Student: What are the two sequences?

Tutor: The target is a CpsD/CapB family tyrosine-protein kinase from Sporolactobacillus, possibly a single domain of it: MKKRHDFDRPKLFFNSRMRSGSLCAEQYRIIRSNLDILQKRNAFKSLLITSPGKKEGKTTVAINLAVLMARQGNRVLIIDADALHPVIHQFFSLNNNEGLIDVLKKKESIESLVQETAAKNLYVLAGKSIDPETAEWIGIEQISDLMNEAAAHFDRIIVDASSVLMHSSTPLFANRCDGTVIVAKTNATRKKAINEAKEKLIQAQAKILGLILNDYPVLKQYLA

The starting design is a helical minibinder of 87 residues: MTPEEKFNKILEEFIEAVKKEGGEVGITFLIAFFKLIQEADSEEERKFYREQLRKNSKIMEEVLKEAGDDPEFIKFFMKLLKKIAKK

The predicted pose of the binder on its target:
């Protein structure tokens, strides 16, 4: 007796969980190793990190992965595309006088605006809050040009995007990245939000690579 | 929780996690301290957290060294810590 639905479900590349009491660094190493495997198979360069809602740990995941990839010797660009809460420049003690929007609006080169961090091989394109009028004109073409330019100069690109249920630009960025990872807090009521986030990303034709379930107390309590 | 209790909880978790997992996990705790300062209820509370971070910076550095971390990573970590604690 054969089963028709063996082929019906999309496969995630990985499903990682940061549990209360789990070893945090080892989990980031496992995620990094899984992404390295994908890279060898698929010429993968760009990864979008998002979450369904606020304070689910997406920015912490993005920074940790970027640092680990840079320590491997990769030239890593982290793009702060969080239109609501751009904080990466503050964490790295950099300015955001110019950054992502200036590249998108003025067609200035990424090379002129990226900033070095204290971490060898790690670079930041800073972000700003995006007003609704600016958000309305940002489209696939502008983002595609940005991502193509970034890929020409960097080995890995990590895009820290706004929460996907909270900002319309995130699905557009996800469409132009090689893969997307969703970070979500473990919560029974969050399953619906995770499914809504997945649906929005699928509608944007994003490649969802994985889900990180954040159950680690520090990530749940103190982080975006 | 008092500001002192909040700070000490993160610090204790940092020490335990770095000893168990190595220094790379410390970035998560730097972000936690950064967030604690940003979400503080008052400027006095922010000043308190920054002072506590400065007071404990040598202990955090020694914990990273005892975990066997790469000196270049420790230098990067301590540079970020000092900048977060500066203002």
């Amino acid at each position: 007796m054969k089963k028709r639905h063996d082929f019906d479900r999309p496969k995630l590349f990985f499903n990682s969980r940061m549990r209360s009491g789990s070893l945090c660094a080892e989990q980031y190493r496992i995620i990094r190793s899984n992404l390295d495997i994908l890279q060898k198979r698929n010429a993968f360069k760009s990864l979008l990190i998002t979450s369904p809602g606020k304070k689910e740990g997406k920015t912490t995941v993005a920074i940790n992965l970027a640092v680990l990839m840079a320590r491997q010797g990769n030239r890593v660009l982290i793009i702060d595309a969080d239109a609501l809460h751009p904080v990466i420049h503050q964490f790295f003690s950099l300015n955001n006088n110019e950054g992502l929007i200036d590249v998108l609006k003025k067609k200035e080169s990424i090379e002129s605006l990226v900033q070095e961090t204290a971490a060898k091989n790690l670079y930041v394109l800073a972000g700003k809050s995006i007003d609704p009028e600016t958000a309305e004109w940002i489209g696939i073409e502008q983002i595609s040009d940005l991502m193509n330019e970034a890929a020409a100069h960097f080995d890995r690109i990590i895009v820290d995007a706004s929460s996907v249920l909270m900002h319309s630009s995130t699905p557009l960025f996800a469409n132009r990245c090689d893969g997307t990872v969703i970070v979500a807090k473990t919560n029974a009521t969050r399953k619906k939000a995770i499914n809504e986030a997945k649906e929005k990303l699928i509608q944007a034709q994003a490649k969802i690579l994985g889900l990180i379930l954040n159950d680690y107390p520090v990530l749940k309590q103190y982080l975006a | 929780m008092t500001p002192e209790e909040k700070f000490n909880k993160i610090l204790e978790e940092f020490i335990e996690a770095v000893k168990k997992e190595g220094g790379e996990v410390g970035i998560t705790f730097l972000i936690a301290f950064f967030k604690l300062i940003q979400e503080a209820d008052s400027e006095e509370e922010r000043k308190f957290y920054r002072e506590q971070l400065r007071k404990n910076s040598k202990i955090m550095e020694e914990v990273l060294k005892e975990a066997g971390d790469d000196p270049e990573f420790i230098k990067f970590f301590m540079k970020l810590l000092k900048k977060i604690a500066k203002k």

Student: Where does the binder sit?

Tutor: Its helices 1, 2 and 4 meet a largely helical surface. There the target offers a stretch from Gly21 to Ala25, nonpolar side chains such as Ile63, Phe91, Phe92 and Tyr222, and positive charges at Arg29, Lys55 and Arg71. All the structures and binding effects here are computational estimates, which experiments would have to confirm.

Student: What does Asp69→Glu do, in the binder's loop before helix 4?

Tutor: It is predicted to be beneficial. Asp69 has no consistent partner, whereas Glu69 forms a salt bridge with target Arg71. The extra methylene probably brings the same negative charge within reach. This design becomes the current lead, the reference for the next step.

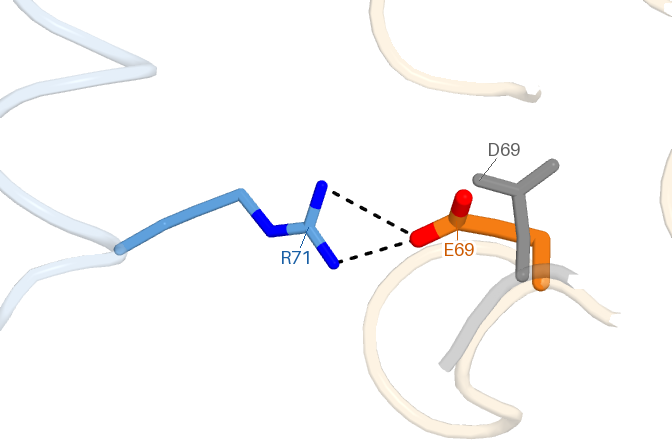
Asp69→Glu beside target Arg71, with the old side chain in gray, the new one in orange and the target in blue. These views use one predicted model apiece and draw its polar contacts as dashes; a bond that most other predictions lack is treated as absent in the text.

Student: And Glu21→Tyr, in helix 1?

Tutor: Predicted binding is greatly reduced. Glu21 lies against target Gly21, Ser22 and Ala25 and hydrogen-bonds to the backbone from Ser22 through Ala25. Tyrosine keeps only a contact with Ser22. A carboxylate can accept hydrogen bonds from several backbone NH groups at once, which a phenol is unlikely to match. Glu21 stays.

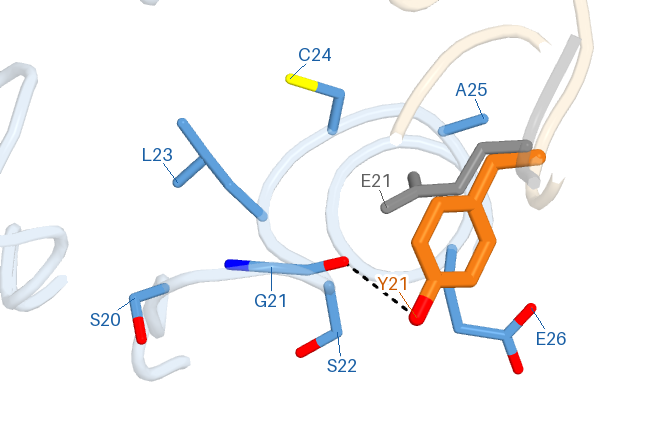
Glu21→Tyr with target residues Ser20 through Glu26.

Student: What about Asp70→Trp, back in the loop?

Tutor: It ranks far lower and is dropped. Asp70 pairs with target Arg71, and tryptophan replaces that charge with a bulky neutral ring. The variant has no reliably predicted placement, so its contacts cannot be interpreted.

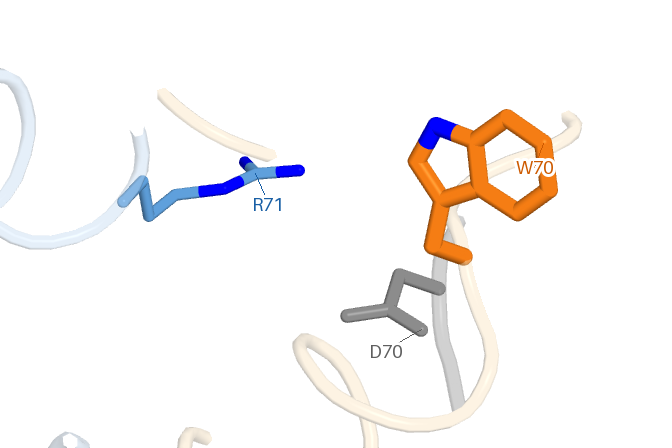
Asp70→Trp near target Arg71.

Student: How does Asp70→Val compare?

Tutor: It also ranks below the current lead, though by less. Valine only grazes target Arg71, and binder Phe29 loses its contact with target Tyr216. Since both a small and a large neutral residue fall short, the charge seems to matter, and Asp70 remains.

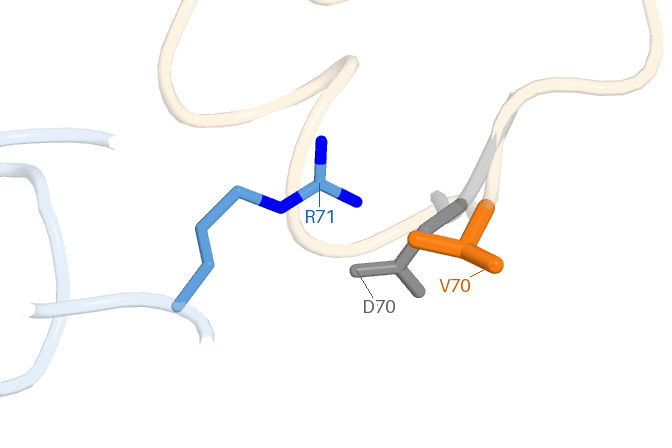
Asp70→Val near target Arg71.

Student: What happens with Phe34→Ile, in helix 2?

Tutor: The mutation is predicted to be strongly deleterious. Phe34 rests on target Val87, Gln90 and Phe91, while the isoleucine variant cannot be docked with confidence. Hydrophobicity alone apparently isn't enough, and the broad, flat ring may be needed. The current lead keeps it.

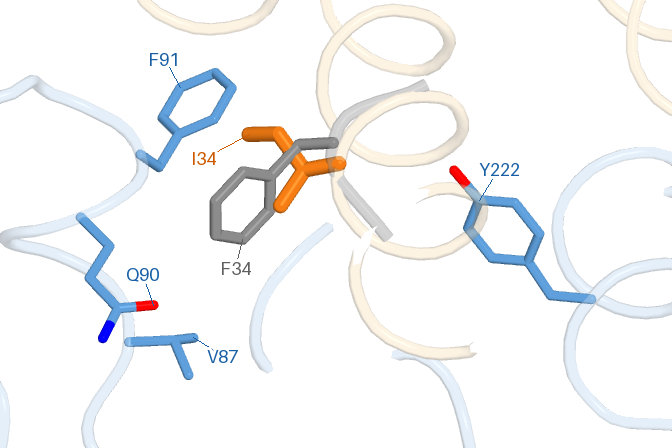
Phe34→Ile, superimposed on the earlier design's pose, with target Val87, Gln90, Phe91 and Tyr222.

Student: What if Gly26→Ala and Leu30→Ala in helix 2 come together with Phe73→Tyr in helix 4?

Tutor: Predicted binding is improved, and all three enter the current lead. Position 26 has no lasting target contact either way, Ala30 touches target Phe91 as leucine does, and Tyr73 lies against target Arg71 as phenylalanine does. Elsewhere, binder Val25 and Ile27 pick up target Ala25 and Val67, while binder Glu24 and Leu36 stop packing against target Arg71 and Tyr222, respectively. Alanine may steady the helix better than glycine, and a smaller residue 30 may let it settle differently, but no single mutation can be credited.

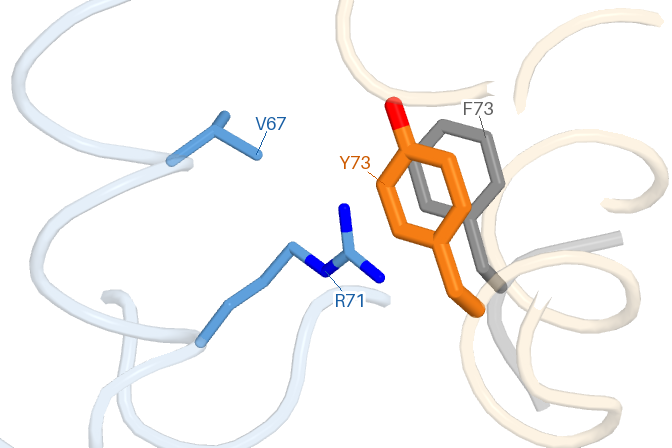
Phe73→Tyr with target Val67 and Arg71.

Student: How does Leu80→Phe fare, in helix 4?

Tutor: It ranks much lower, so Leu80 stays. Both side chains touch target Phe91, but binder Lys79 and Ile84 lose their contacts with target Ala118 and Phe91. Gains elsewhere, including contacts with target Tyr222, don't compensate. The larger ring may nudge helix 4 out of place.

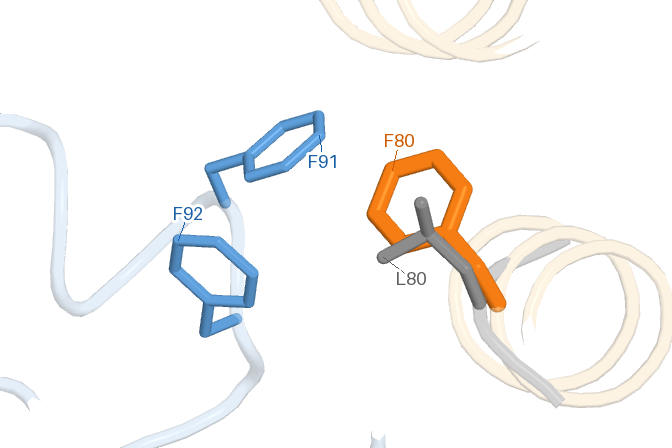
Leu80→Phe with target Phe91 and Phe92.

Student: And Phe34→His?

Tutor: Predicted binding is sharply reduced, and the mutation is discarded. Histidine still meets target Phe91 but loses Gln90. Binder Ile27 and Ile84 also part from target Val67 and Phe91, although Thr28 and Leu36 gain contacts. Together with the isoleucine result, this suggests that position 34 needs a ring that is both large and nonpolar.

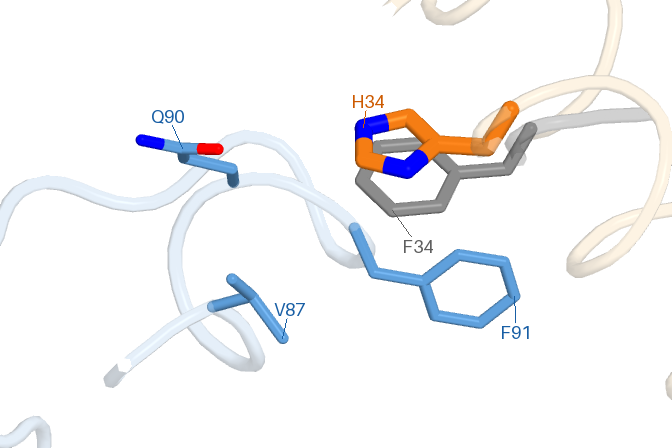
Phe34→His with target Val87, Gln90 and Phe91.

Student: What about Ala17→Tyr and Glu21→Tyr in helix 1, plus Glu39→Phe in helix 2?

Tutor: The combination is predicted to be highly deleterious and is not kept. Tyr17 retains alanine's contact with target Gly21 and adds Tyr216, and Tyr21 touches target Gly21 as well as Ser22. Phe39, however, gives up the salt bridge to target Lys55 and finds no regular partner. Glu21→Tyr is costly by itself and could explain the drop, so the other two can't be judged individually.

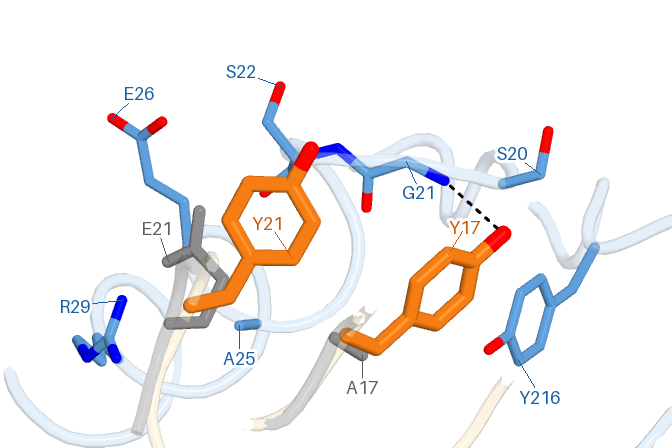
Glu21→Tyr and Ala17→Tyr with target residues including Gly21, Ser22 and Tyr216.

Student: What comes of combining Phe29→Gln, Glu69→Lys and Lys83→Thr?

Tutor: That design ranks far lower and is set aside. In the current lead, Phe29 in helix 2 touches target Gly21 and Val218, Glu69 pairs with target Arg71, and Lys83 in helix 4 lies against target Ser93. The variant's position on the target is too uncertain to read contacts from. Losing a nonpolar ring or reversing a charge could each contribute.

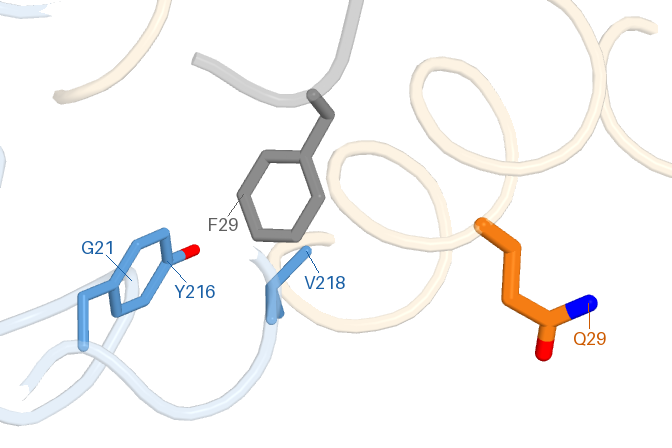
Phe29→Gln, overlaid on the earlier design's pose, with target Gly21, Tyr216 and Val218.

Student: And Glu69→Lys alone?

Tutor: Predicted binding is again greatly reduced. The salt bridge gives way to a positive charge close to target Arg71, probably causing repulsion. Binder Asp70 picks up a bridge to that arginine, but binder Glu24, Ile27 and Lys79 lose target Leu68, Val67 and Ala118. This reversal could account for the previous step's result without the other mutations. Glu69 stays.

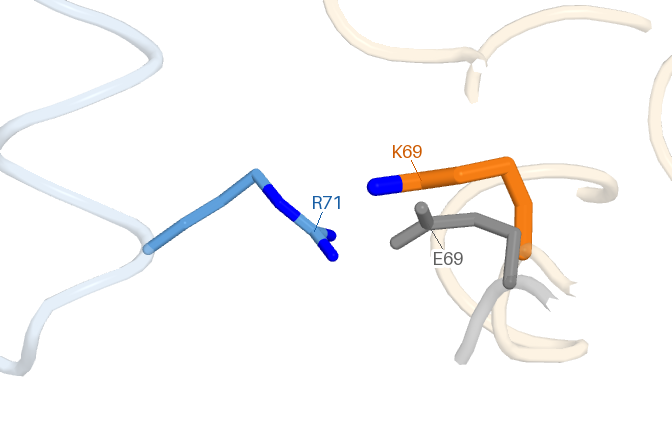
Glu69→Lys beside target Arg71.

Student: How about Ile10→Val in helix 1, with Glu69→Tyr and Leu80→Tyr?

Tutor: They rank far below the current lead, and none is kept. Ile10 normally touches target Val218 and Tyr222, Glu69 pairs with target Arg71, and Leu80 meets target Phe91. The variant yields no dependable binding arrangement. Removing the charge at 69 and adding a ring at 80 are plausible causes given earlier steps, but the effects can't be separated.

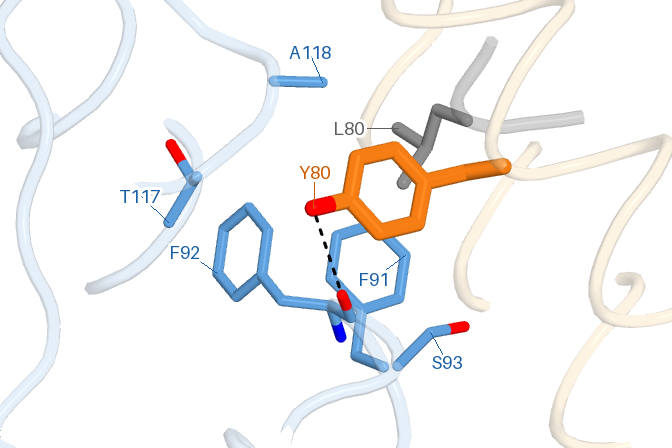
Leu80→Tyr with target Phe91, Phe92, Ser93, Thr117 and Ala118.

Student: What does Ser57→Ala do, in helix 3?

Tutor: It is predicted to be neutral. Neither residue makes steady contact with the target, and losing the contact between binder Lys35 and target Leu223 has no evident cost. The current lead retains serine.

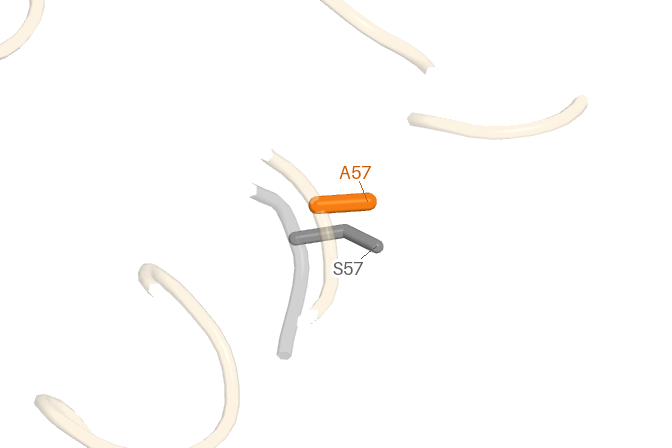
Ser57→Ala, with no target residue near enough to be drawn.

Student: And Lys83→Asn?

Tutor: It ranks higher and joins the current lead. Lysine simply rests against target Ser93, while asparagine keeps that contact and adds a hydrogen bond. Its short amide seems well matched to a small polar neighbor. Binder Phe76 also gains a contact with target Val67.

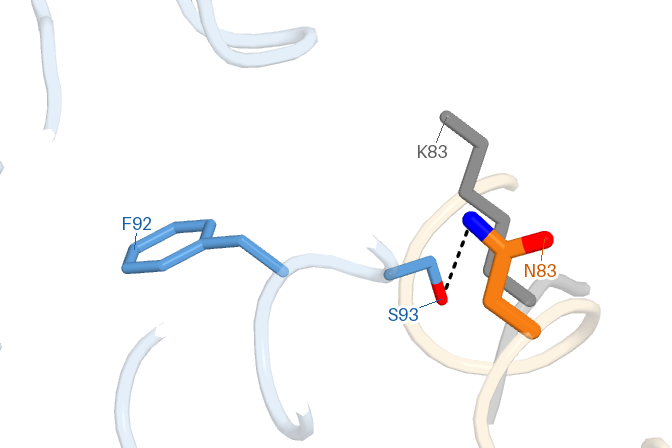
Lys83→Asn with target Phe92 and Ser93.

Student: What about Ile31→Leu, in helix 2?

Tutor: Predicted binding is essentially unchanged. Both isomers sit against target Thr60, Ile63 and Phe91, so this patch appears to accept either branching pattern. With nothing gained, Ile31 stays.

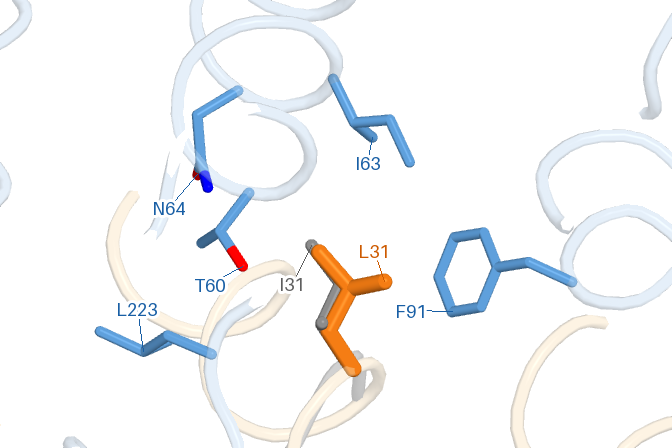
Ile31→Leu with target Thr60, Ile63, Asn64, Phe91 and Leu223.

Student: What if Ala17→Ile and Glu21→Arg are combined with Phe76→Tyr in helix 4?

Tutor: The set is predicted to be strongly deleterious and is dropped. Ile17 touches target Ser22, where alanine only brushes Gly21. Arg21 makes a backbone hydrogen bond with target Arg29 but loses glutamate's bonds to the backbone of Ser22, Leu23 and Ala25. Tyr76 keeps target Ala118 and Ala119 but loses Val67 and Phe92, and binder Glu24 no longer pairs with target Arg71. Losing the carboxylate at 21 is a likely contributor, though this step doesn't isolate it.

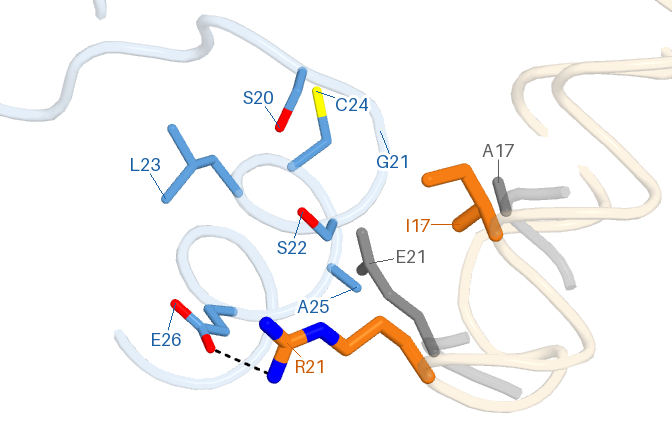
Glu21→Arg and Ala17→Ile with target residues Ser20 through Glu26.

Student: How does Ile10→Leu do?

Tutor: It ranks about level with the current lead and isn't adopted. Leucine meets target Tyr222 just as isoleucine does. Binder Val25 loses target Ala25, and binder Glu39 loses its bridge to target Lys55, which suggests that neither contact is decisive.

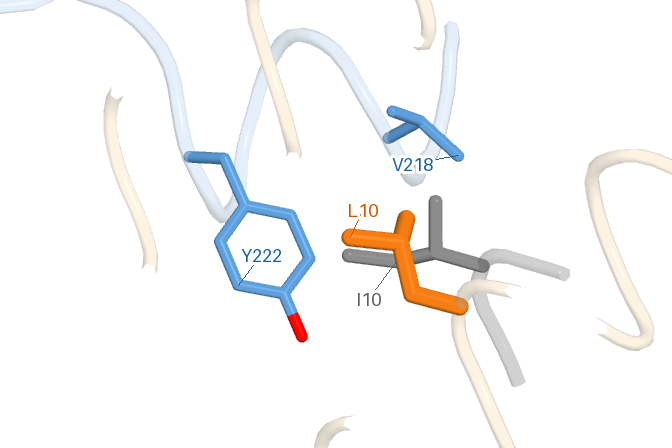
Ile10→Leu with target Val218 and Tyr222.

Student: And Lys35→Met, in helix 2?

Tutor: It is predicted to be neutral, so Lys35 remains. Lysine scarcely reaches target Leu223, whereas methionine lies against Tyr222 and Ala224. Binder Thr28 gains target Thr60, and binder Ile27 loses target Val67. Added nonpolar contact doesn't necessarily improve the prediction.

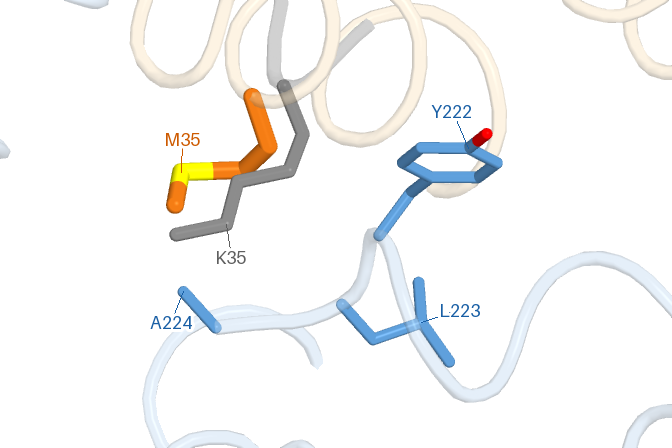
Lys35→Met with target Tyr222, Leu223 and Ala224.

Student: Which design is best overall?

Tutor: The one carrying Gly26→Ala, Leu30→Ala, Asp69→Glu, Phe73→Tyr and Lys83→Asn. It ranks far higher than the start, and its interface is predicted with confidence. Its sequence is: MTPEEKFNKILEEFIEAVKKEGGEVAITFAIAFFKLIQEADSEEERKFYREQLRKNSKIMEEVLKEAGEDPEYIKFFMKLLKNIAKK

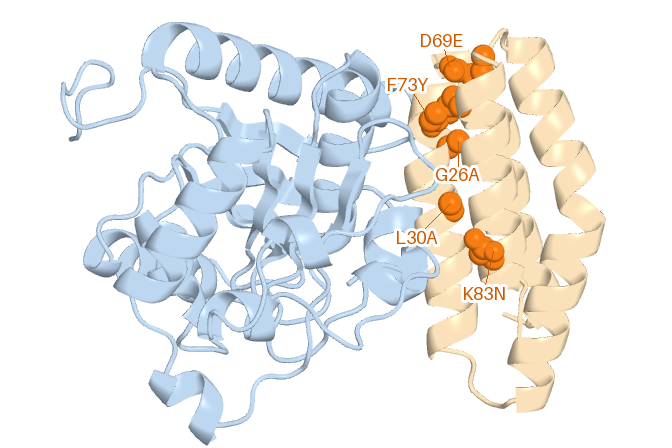
The whole final complex, with the target in pale blue, the binder in pale orange and the side chains that differ from the start as orange spheres.

Student: So what does this target want from a binder?

Tutor: The predictions favor a close nonpolar fit around target Phe91. On the binder, that means a large nonpolar ring at 34, leucine at 80, and either isoleucine or leucine at 31, with Ala30 and Ile84 alongside. Nearby, Phe76 covers target Val67, Phe92, Ala118 and Ala119. Farther off, either isoleucine or leucine at binder position 10 suits target Tyr222.

They also favor well-placed acidic and polar groups. Binder Glu21 holds the target backbone around Ser22 to Ala25, Glu24 pairs with target Arg29 and Arg71, and Glu69 reaches that same Arg71. Asp70 is preferred over the neutral replacements tried, although its own bridge is absent from the final model. Binder Asn83 hydrogen-bonds to target Ser93, while binder Thr28 and Gln38, never varied here, do so with target Asn64 and Gln90. Ala26, Ala30 and Tyr73 are supported only as a group.

The predictions argue against replacing Glu21, putting a positive charge at 69 or a neutral residue at 70, making residue 34 smaller or more polar, and placing an aromatic ring at 80.